A tryptophan on one of the target's helices sits in the middle of this binding site, with nonpolar side chains beside it and polar groups around the rim. The target is the transcription activator effector binding subunit of Campylobacter sputorum, or possibly one domain of it.

Target sequence: MRFVEILEEFEIYGFSAKTSNLDETKSPKIAPLWDKFLQNYDGKSEIYCTYSDYESDVNGEYIFCIGTKSQSSLNLKISKVNSGKYIVFDSKFNNGNDTLNTWKQIWSFFESSNLIRAYKTDFERYFDGNLEIYIGIK

The starting design is a 72-residue minibinder: DEEFDFDIDFDEDNPDERRLARNFRRQKRAFKRRIRRYRRSGGKGLSDRQLKILILAFVSPFLIAVYYLRNQ

Folding the sequences together gives this model.
Amino acid sequence: MRFVEILEEFEIYGFSAKTSNLDETKSPKIAPLWDKFLQNYDGKSEIYCTYSDYESDVNGEYIFCIGTKSQSSLNLKISKVNSGKYIVFDSKFNNGNDTLNTWKQIWSFFESSNLIRAYKTDFERYFDGNLEIYIGIK
Amino acid sequence: DEEFDFDIDFDEDNPDERRLARNFRRQKRAFKRRIRRYRRSGGKGLSDRQLKILILAFVSPFLIAVYYLRNQ
């Protein structure tokens, strides 16, 4: 894992839904976004998944967005990734277990750390056979 | 289809995980249809690596939901 400071906010253009981790166990809101995303995907851009506008913490509502840095259409929703301090967890994605193990590492790290999650924007970056998960911290 | 041979090991004795498994299977079918449609419409820019990226991003929120259920 690495400490990173994002100096300037940036935008992701895509499709979004308001959800919560509890909602995702009952009536998934994220998965249906794939139909819309693939209709507009250029087949080459890096993919971003953002978790923003947190109501509270891991148990509250948030807005998920899947998209890219490319504004390919005027009908795309905008998700802003705030400037600030982040911890970055790297993974090679050979299979779905790599992603889950990375999230487990993140949750375990914050349980034992004195670092505090900001709950502003967290995001996943998928590129060139790599996964980076950026967790915002205070 | 071998490229869509991905799954999640749900505990279907748990009613909440059983519901999530049904939702996952439904959404996986829709995802497969959309990828096939994308490729038929001239989306030849999807390499095997890019498809793996899409699959992992698709699966990720379901894995998070499973983990959330198991840690309540």
């Amino acid at each position: 894992m690495r400490f990173v400071e994002i100096l300037e906010e940036f935008e992701i253009y895509g499709f979004s839904a308001k959800t919560s981790n509890l909602d995702e166990t009952k009536s998934p809101k994220i998965a249906p976004l794939w139909d819309k995303f693939l209709q507009n995907y250029d087949g080459k851009s890096e993919i971003y998944c953002t978790y923003s506008d947190y109501e509270s913490d891991v148990n509250g509502e948030y807005i998920f967005c899947i998209g890219t840095k490319s504004q390919s259409s005027l009908n795309l929703k905008i998700s802003k990734v705030n400037s600030g301090k982040y911890i970055v967890f790297d993974s090679k994605f050979n299979n779905g277990n790599d992603t889950l193990n990375t999230w487990k590492q993140i949750w375990s790290f914050f349980e034992s750390s004195n670092l505090i999650r900001a709950y502003k924007t967290d995001f996943e970056r998928y590129f060139d056979g790599n996964l980076e998960i950026y967790i915002g911290i205070k | 289809d071998e490229e869509f041979d991905f799954d999640i090991d749900f505990d279907e004795d748990n009613p909440d995980e059983r519901r999530l498994a049904r939702n996952f299977r439904r959404q996986k079918r829709a995802f497969k249809r959309r990828i096939r449609r994308y490729r038929r419409s001239g989306g030849k820019g999807l390499s095997d690596r890019q498809l793996k990226i899409l699959i992992l991003a698709f699966v990720s929120p379901f894995l998070i939901a499973v983990y959330y259920l198991r840690n309540q």

The binder's second helix lies across that tryptophan, W34, and reaches the target's W103 and W107, while its first helix follows the target from K26 to G43. Every structure and binding outcome here comes from prediction, and none has been measured. Each variant is made from the template, the best design so far, and its substitutions are kept only if it improves on that design.

I hope you don't mind my asking, but does R34->Y reduce how well the binder holds onto the target?

Result: Yes, the predicted hold is reduced. In the binder's first helix, R34 forms a salt bridge with target D35 and rests against L38 and Q39. Tyrosine keeps the latter neighbours and hydrogen-bonds to the L38 backbone, but that apparently does not repay the lost charge pair.

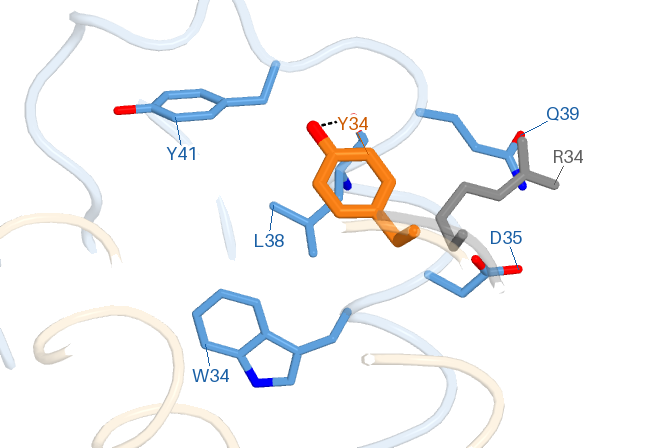
R34->Y beside target D35, L38 and Q39, with the old side chain gray, the new one orange and target residues blue. Dashes in these pictures mark polar contacts in a single prediction; only those that persist from model to model count as bonds in the text.

Could you say whether I64->M is a favourable change for binding?

Result: No, it is predicted to be unfavourable. Both side chains reach from the second helix to target W103 and W107, though elsewhere hydrogen bonds to target E124 and N59 disappear and one to Y41 forms. The stiffer, branched isoleucine may seat the helix better.

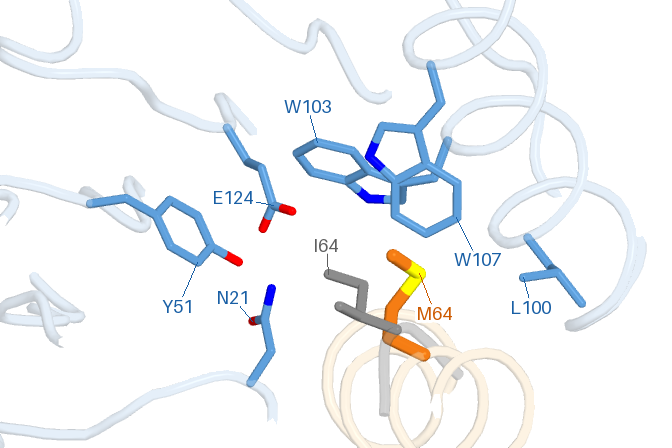
I64->M with target L100, W103 and W107.

Does D16->N + F62->M help or hurt?

Result: It hurts predicted binding badly, leaving no reliable placement for the binder. In the template, binder D16 only grazes target T25, while binder F62 lies against P28 and A31. Losing that ring is a plausible cause, but the substitutions are not tested separately.

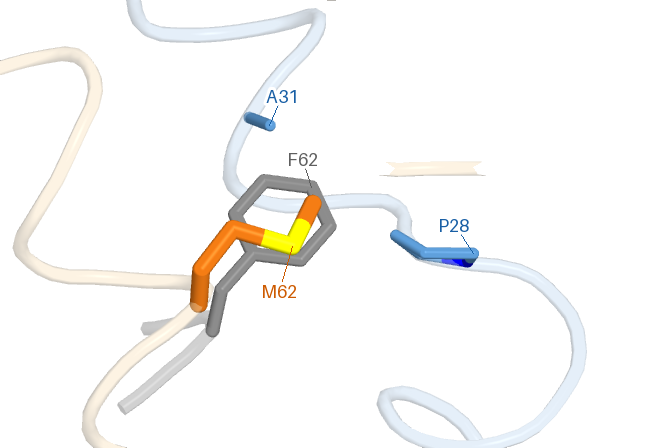
F62->M with target P28 and A31.

Does Q50->Y + L63->F loosen the binder's hold?

Result: Yes, the modelled hold is weaker. Binder Q50 hydrogen-bonds to the backbone of target G43, whereas tyrosine bonds to Y41 and leans on I47. Further along the second helix, F63 keeps leucine's contact with target L100 and adds W103. Some first-helix packing is lost, so the larger rings may disturb the overall fit.

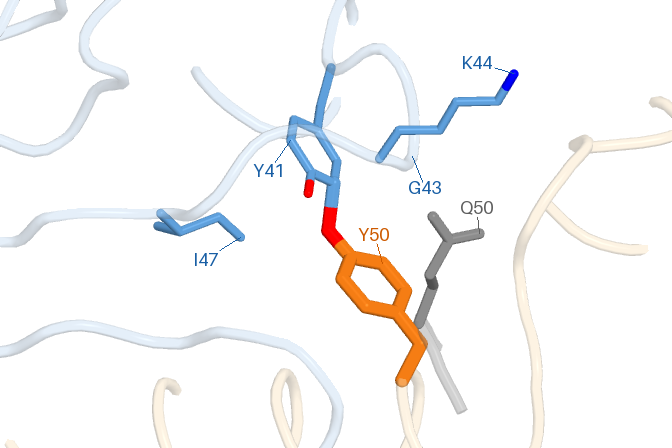
Q50->Y among target Y41, G43, K44 and I47.

Is L54->K a favourable change?

Result: No, it is strongly unfavourable in the prediction, and no convincing complex emerges. Binder L54 nestles among target W34, L38 and I47. Lysine would probably bury a charge in this oily patch with nothing to balance it.

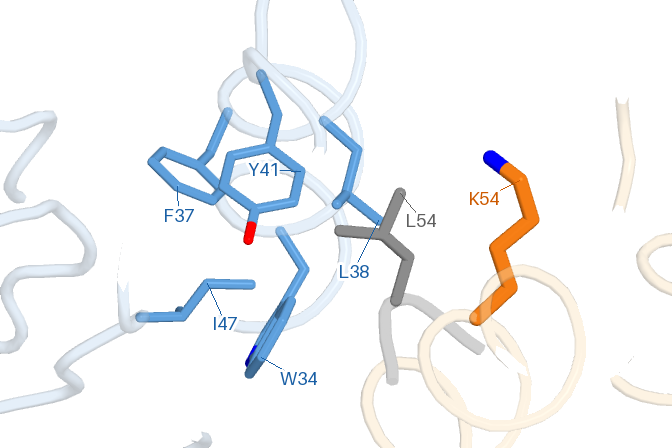
L54->K with target W34, F37, L38 and I47.

Does Y68->F help or hurt?

Result: It helps predicted binding greatly, and this variant becomes the template. Near the end of the second helix, Y68 touches target N21 and L22 and hydrogen-bonds to N59. Phenylalanine keeps N21 and meets W107, suggesting that without its hydroxyl the ring can settle against a better, aromatic partner. Elsewhere, the backbone of binder A57 gains a hydrogen bond to target W34.

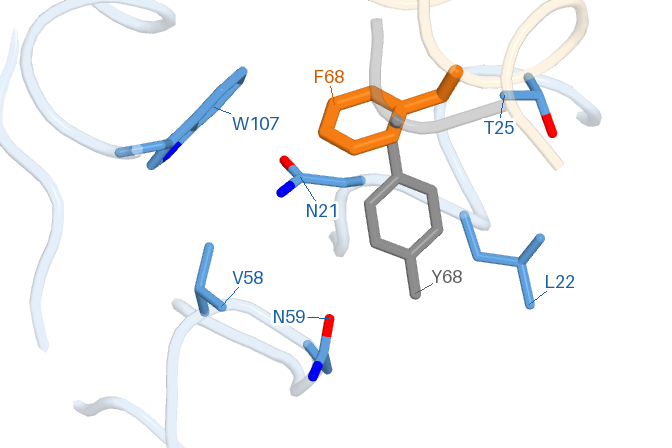
Y68->F with target N21, L22, N59 and W107.

Does S60->K + Y67->K reduce the hold on the target?

Result: Yes, the computed hold falls sharply. Binder S60 hydrogen-bonds to target T99, and binder Y67 spreads over L100, K104 and W107. Both lysines find salt bridges, K60 with target E124 and K67 with target E111, but they give up T99, L100 and K104. The new charge pairs seem a poor exchange for that close fit.

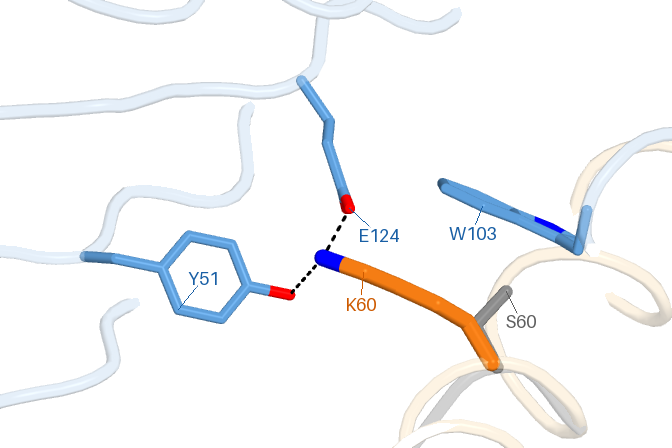
S60->K with target Y51, W103 and E124, the old binder laid onto the new pose.

I'm sorry to bother you, but is L20->K + F68->L favourable for binding?

Result: No, it is predicted to be highly unfavourable, with no dependable bound arrangement. Binder L20 only skims target E24, T25 and P28, whereas binder F68 sits against N21 and W107. Leucine may be unable to fill the ring's place, though the added lysine could also matter.

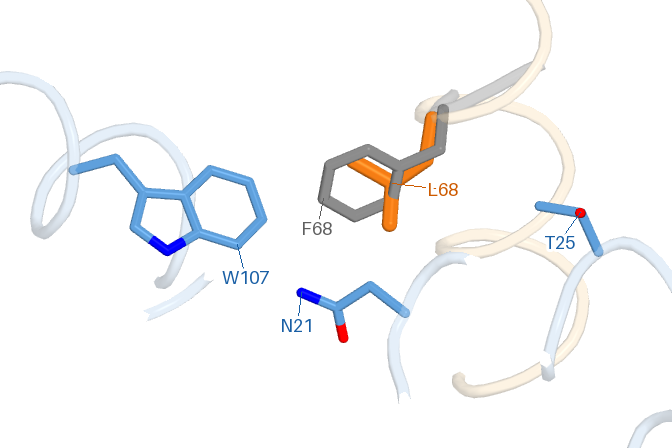
F68->L with target N21, T25 and W107, the variant laid onto the earlier design's pose.

Does R19->S + A30->M help or hurt?

Result: It hurts a great deal in the model. Both positions are in the first helix. Serine loses arginine's faint contact with target T25 and K26, and methionine, like alanine, hardly reaches target D35. These marginal contacts do not explain so large a drop.

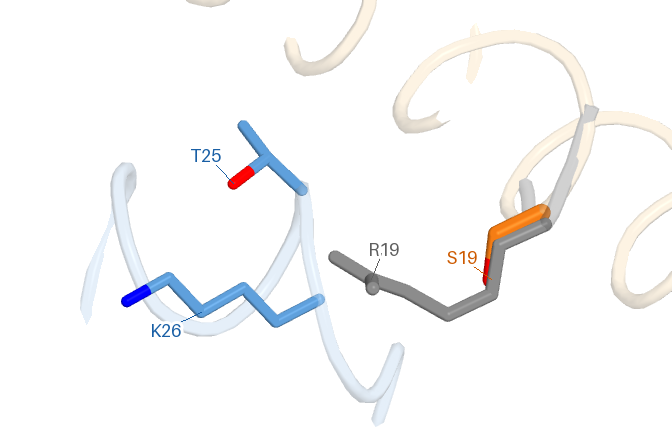
R19->S near target T25 and K26.

Does F31->H + F68->Y weaken the binder's grip?

Result: Yes, the predicted grip is much weaker. Binder F31 lies against target W34 and D35, while histidine offers only a hydrogen bond to D35. The restored Y68 returns to target N59 and leaves W107. The earlier comparison at position 68 suggests that this reversal explains much of the loss, leaving histidine's share uncertain.

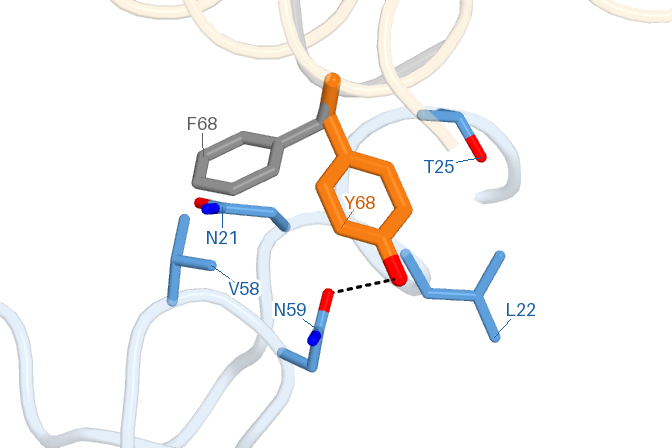
F68->Y with target N21, L22 and N59, the old binder laid onto the new pose.

Would S60->A be a favourable change?

Result: No, it is computed to be unfavourable. Alanine still touches target T99 but cannot hydrogen-bond to it, and binder A57 loses its backbone bond to target W34. Serine's hydroxyl appears useful in this largely nonpolar stretch of the second helix.

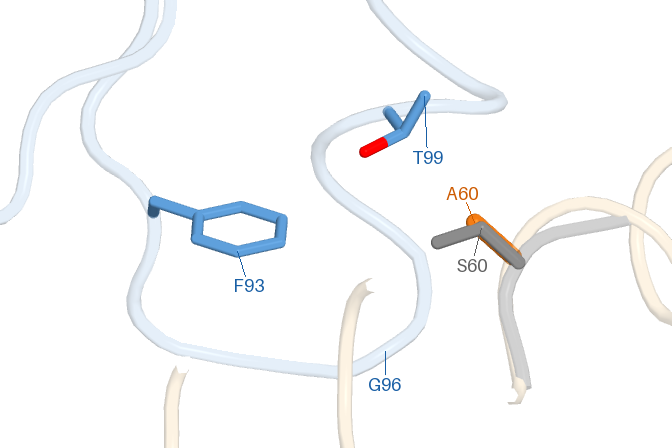
S60->A with target F93, G96 and T99.

Does G45->R help or hurt?

Result: It hurts modelled binding severely. In the loop between the binder's helices, either residue only brushes target G43, so direct contacts offer little explanation. Glycine can adopt backbone angles that are costly for other residues, and the turn may depend on that freedom.

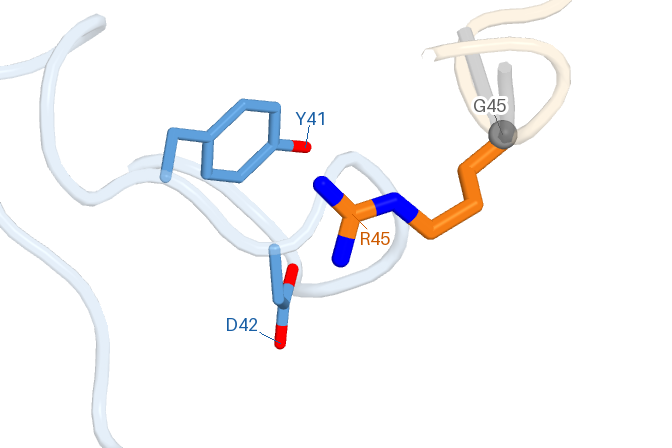
G45->R near target Y41 and D42.

May I ask whether K52->R reduces the binder's hold?

Result: No, the predicted hold is essentially unaffected, and the template keeps lysine. From the second helix, K52 scarcely reaches target N94, while arginine hydrogen-bonds to its backbone. The charge is unchanged, and the added bond may be worth little in competition with water.

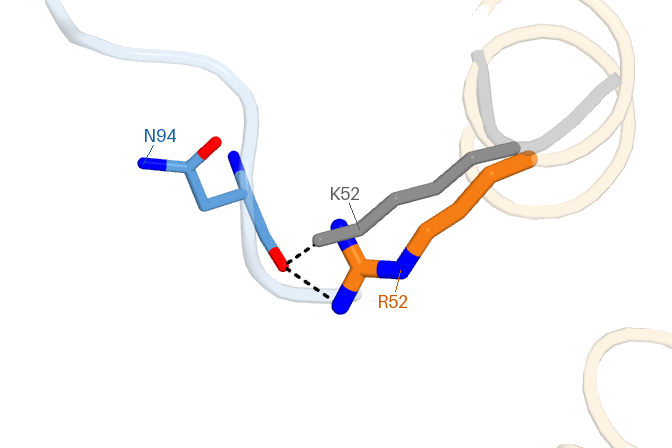
K52->R beside target N94.

Is Q50->M favourable for binding the target?

Result: No, the prediction is unfavourable. Methionine rests on target Y41 but lacks the amide with which glutamine bonds to the G43 backbone. The earlier tyrosine variant also loses this bond, which suggests that it is worth more than extra packing here.

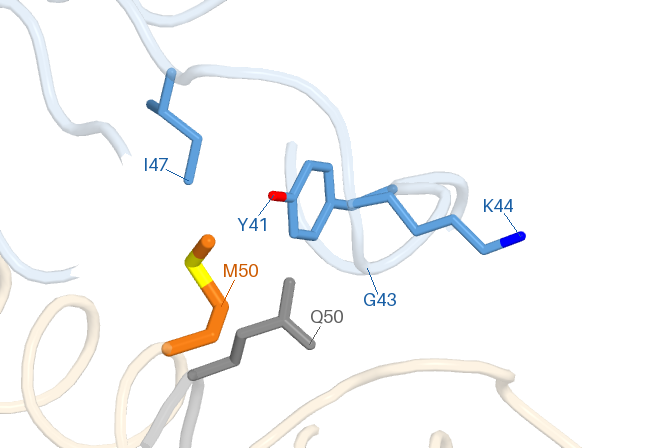
Q50->M among target Y41, G43, K44 and I47.

Does L69->Y help or hurt?

Result: It hurts heavily, and the prediction no longer settles on a trustworthy complex. Binder L69 lies against target T25 at the end of the second helix. A longer, rigid ring may not fit there.

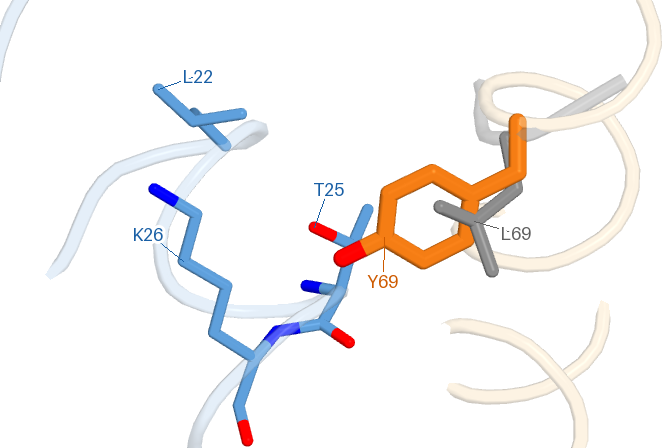
L69->Y with target L22, T25 and K26, the variant laid onto the earlier design's pose.

Does A30->N + A65->H lessen the hold on the target?

Result: Yes, the expected hold is far weaker. Binder position 30 stays at the fringe of target D35. Binder A65 fits against target T25, whereas histidine meets E24, and backbone-mediated bonds with target G43 and W34 vanish elsewhere. Crowding at position 65 is plausible, but neither substitution is tested alone.

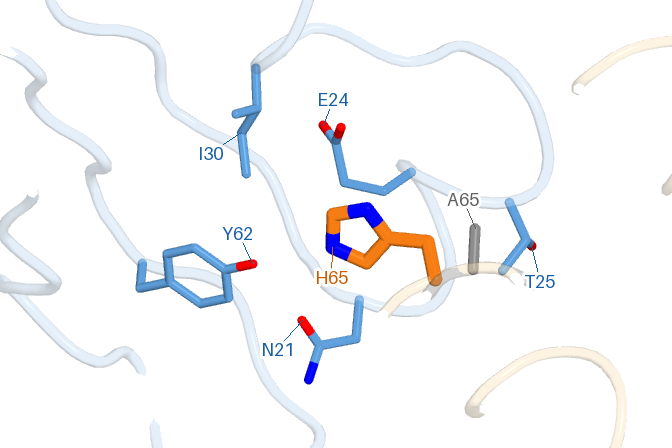
A65->H with target N21, E24, T25 and I30.

Could you say whether I35->E + R49->E is a favourable change?

Result: No, it is very unfavourable in the model. Binder I35 contacts target L38, and binder R49 hydrogen-bonds to the backbone of target D128. The glutamates keep neither interaction. One puts a charge by a nonpolar patch and the other near an acidic loop, so either could be responsible.

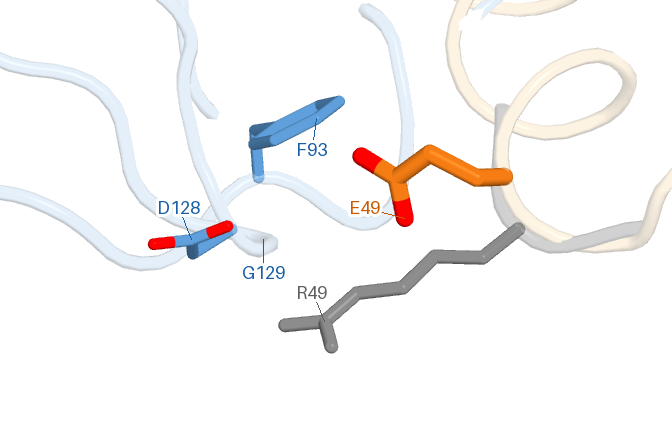
R49->E near target F93, D128 and G129.

Does Y67->T help or hurt?

Result: It hurts predicted binding greatly. Binder Y67 spans target L100, K104 and W107, but threonine reaches only W107, and the binder shifts on the target. As the lysine variant also suggests, this surface seems to need the breadth of a ring.

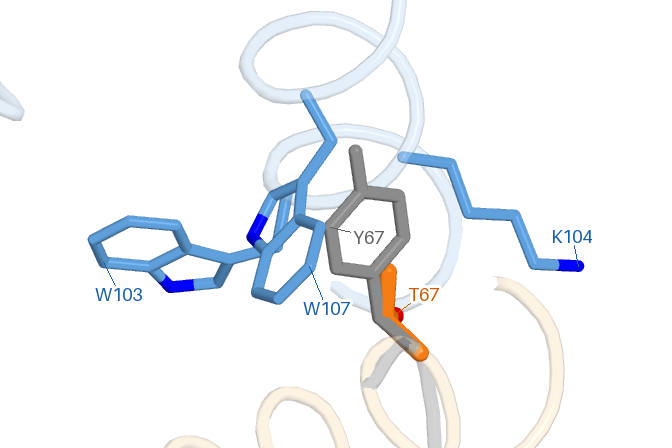
Y67->T with target W103, K104 and W107, the old binder laid onto the new pose.

Does K52->R + A57->G reduce how well the binder holds on?

Result: No, the predicted hold becomes much firmer, and both substitutions enter the template. Binder R52 only grazes target F93 and N94. Glycine gives up alanine's packing against target W34 and F93 but keeps the backbone hydrogen bond to W34, while binder L54 gains target F37 and L38. Since K52->R alone is neutral, glycine probably drives the gain, alone or together with arginine. Removing the methyl group may let the helix settle more snugly over the tryptophan.

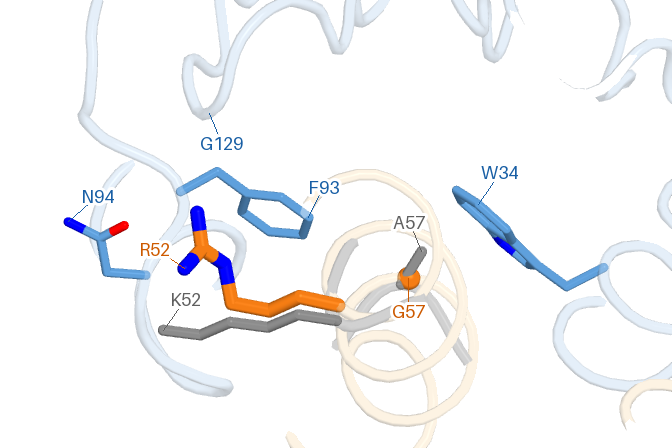
K52->R + A57->G with target W34, F93, N94 and G129.

The best design overall carries K52->R + A57->G + Y68->F. It is predicted to bind far better than the starting design, and its interface is modelled with confidence.

Final sequence: DEEFDFDIDFDEDNPDERRLARNFRRQKRAFKRRIRRYRRSGGKGLSDRQLRILILGFVSPFLIAVYFLRNQ

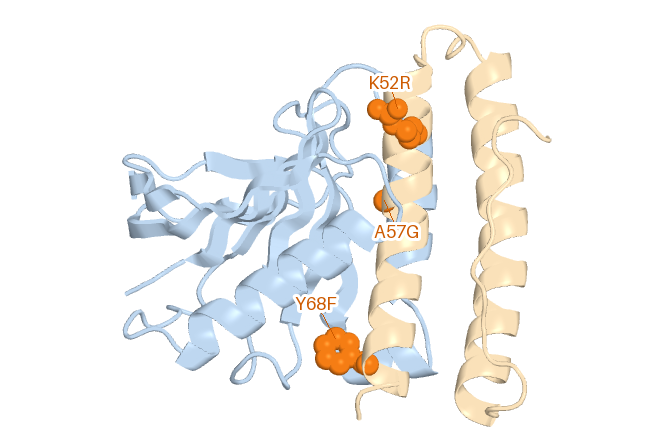
The whole final complex, with the target pale blue, the binder pale orange and the side chains that differ from the start as orange spheres.

What does this target want from a binder?

The predictions favour a closely fitting, mostly nonpolar second helix. At its centre, binder L54 fills the patch formed by target W34, F37 and L38, and glycine at position 57 presents bare backbone to W34. Toward its end they favour rings, with binder F62 on target P28 and A31, binder Y67 across target L100, K104 and W107, and phenylalanine in preference to tyrosine at 68. A small residue at 65 and leucine at 69 appear to suit target T25.

The favoured polar links join binder R34 to target D35, binder Q50 to the target's G43 backbone, and binder S60 to target T99. Glycine is preferred at 45 in the binder's loop, while lysine and arginine fare alike at 52 when compared directly. The predictions argue against putting charge into the nonpolar face, shrinking the contacting rings, adding bulk beside target T25, or trading those polar links for extra packing.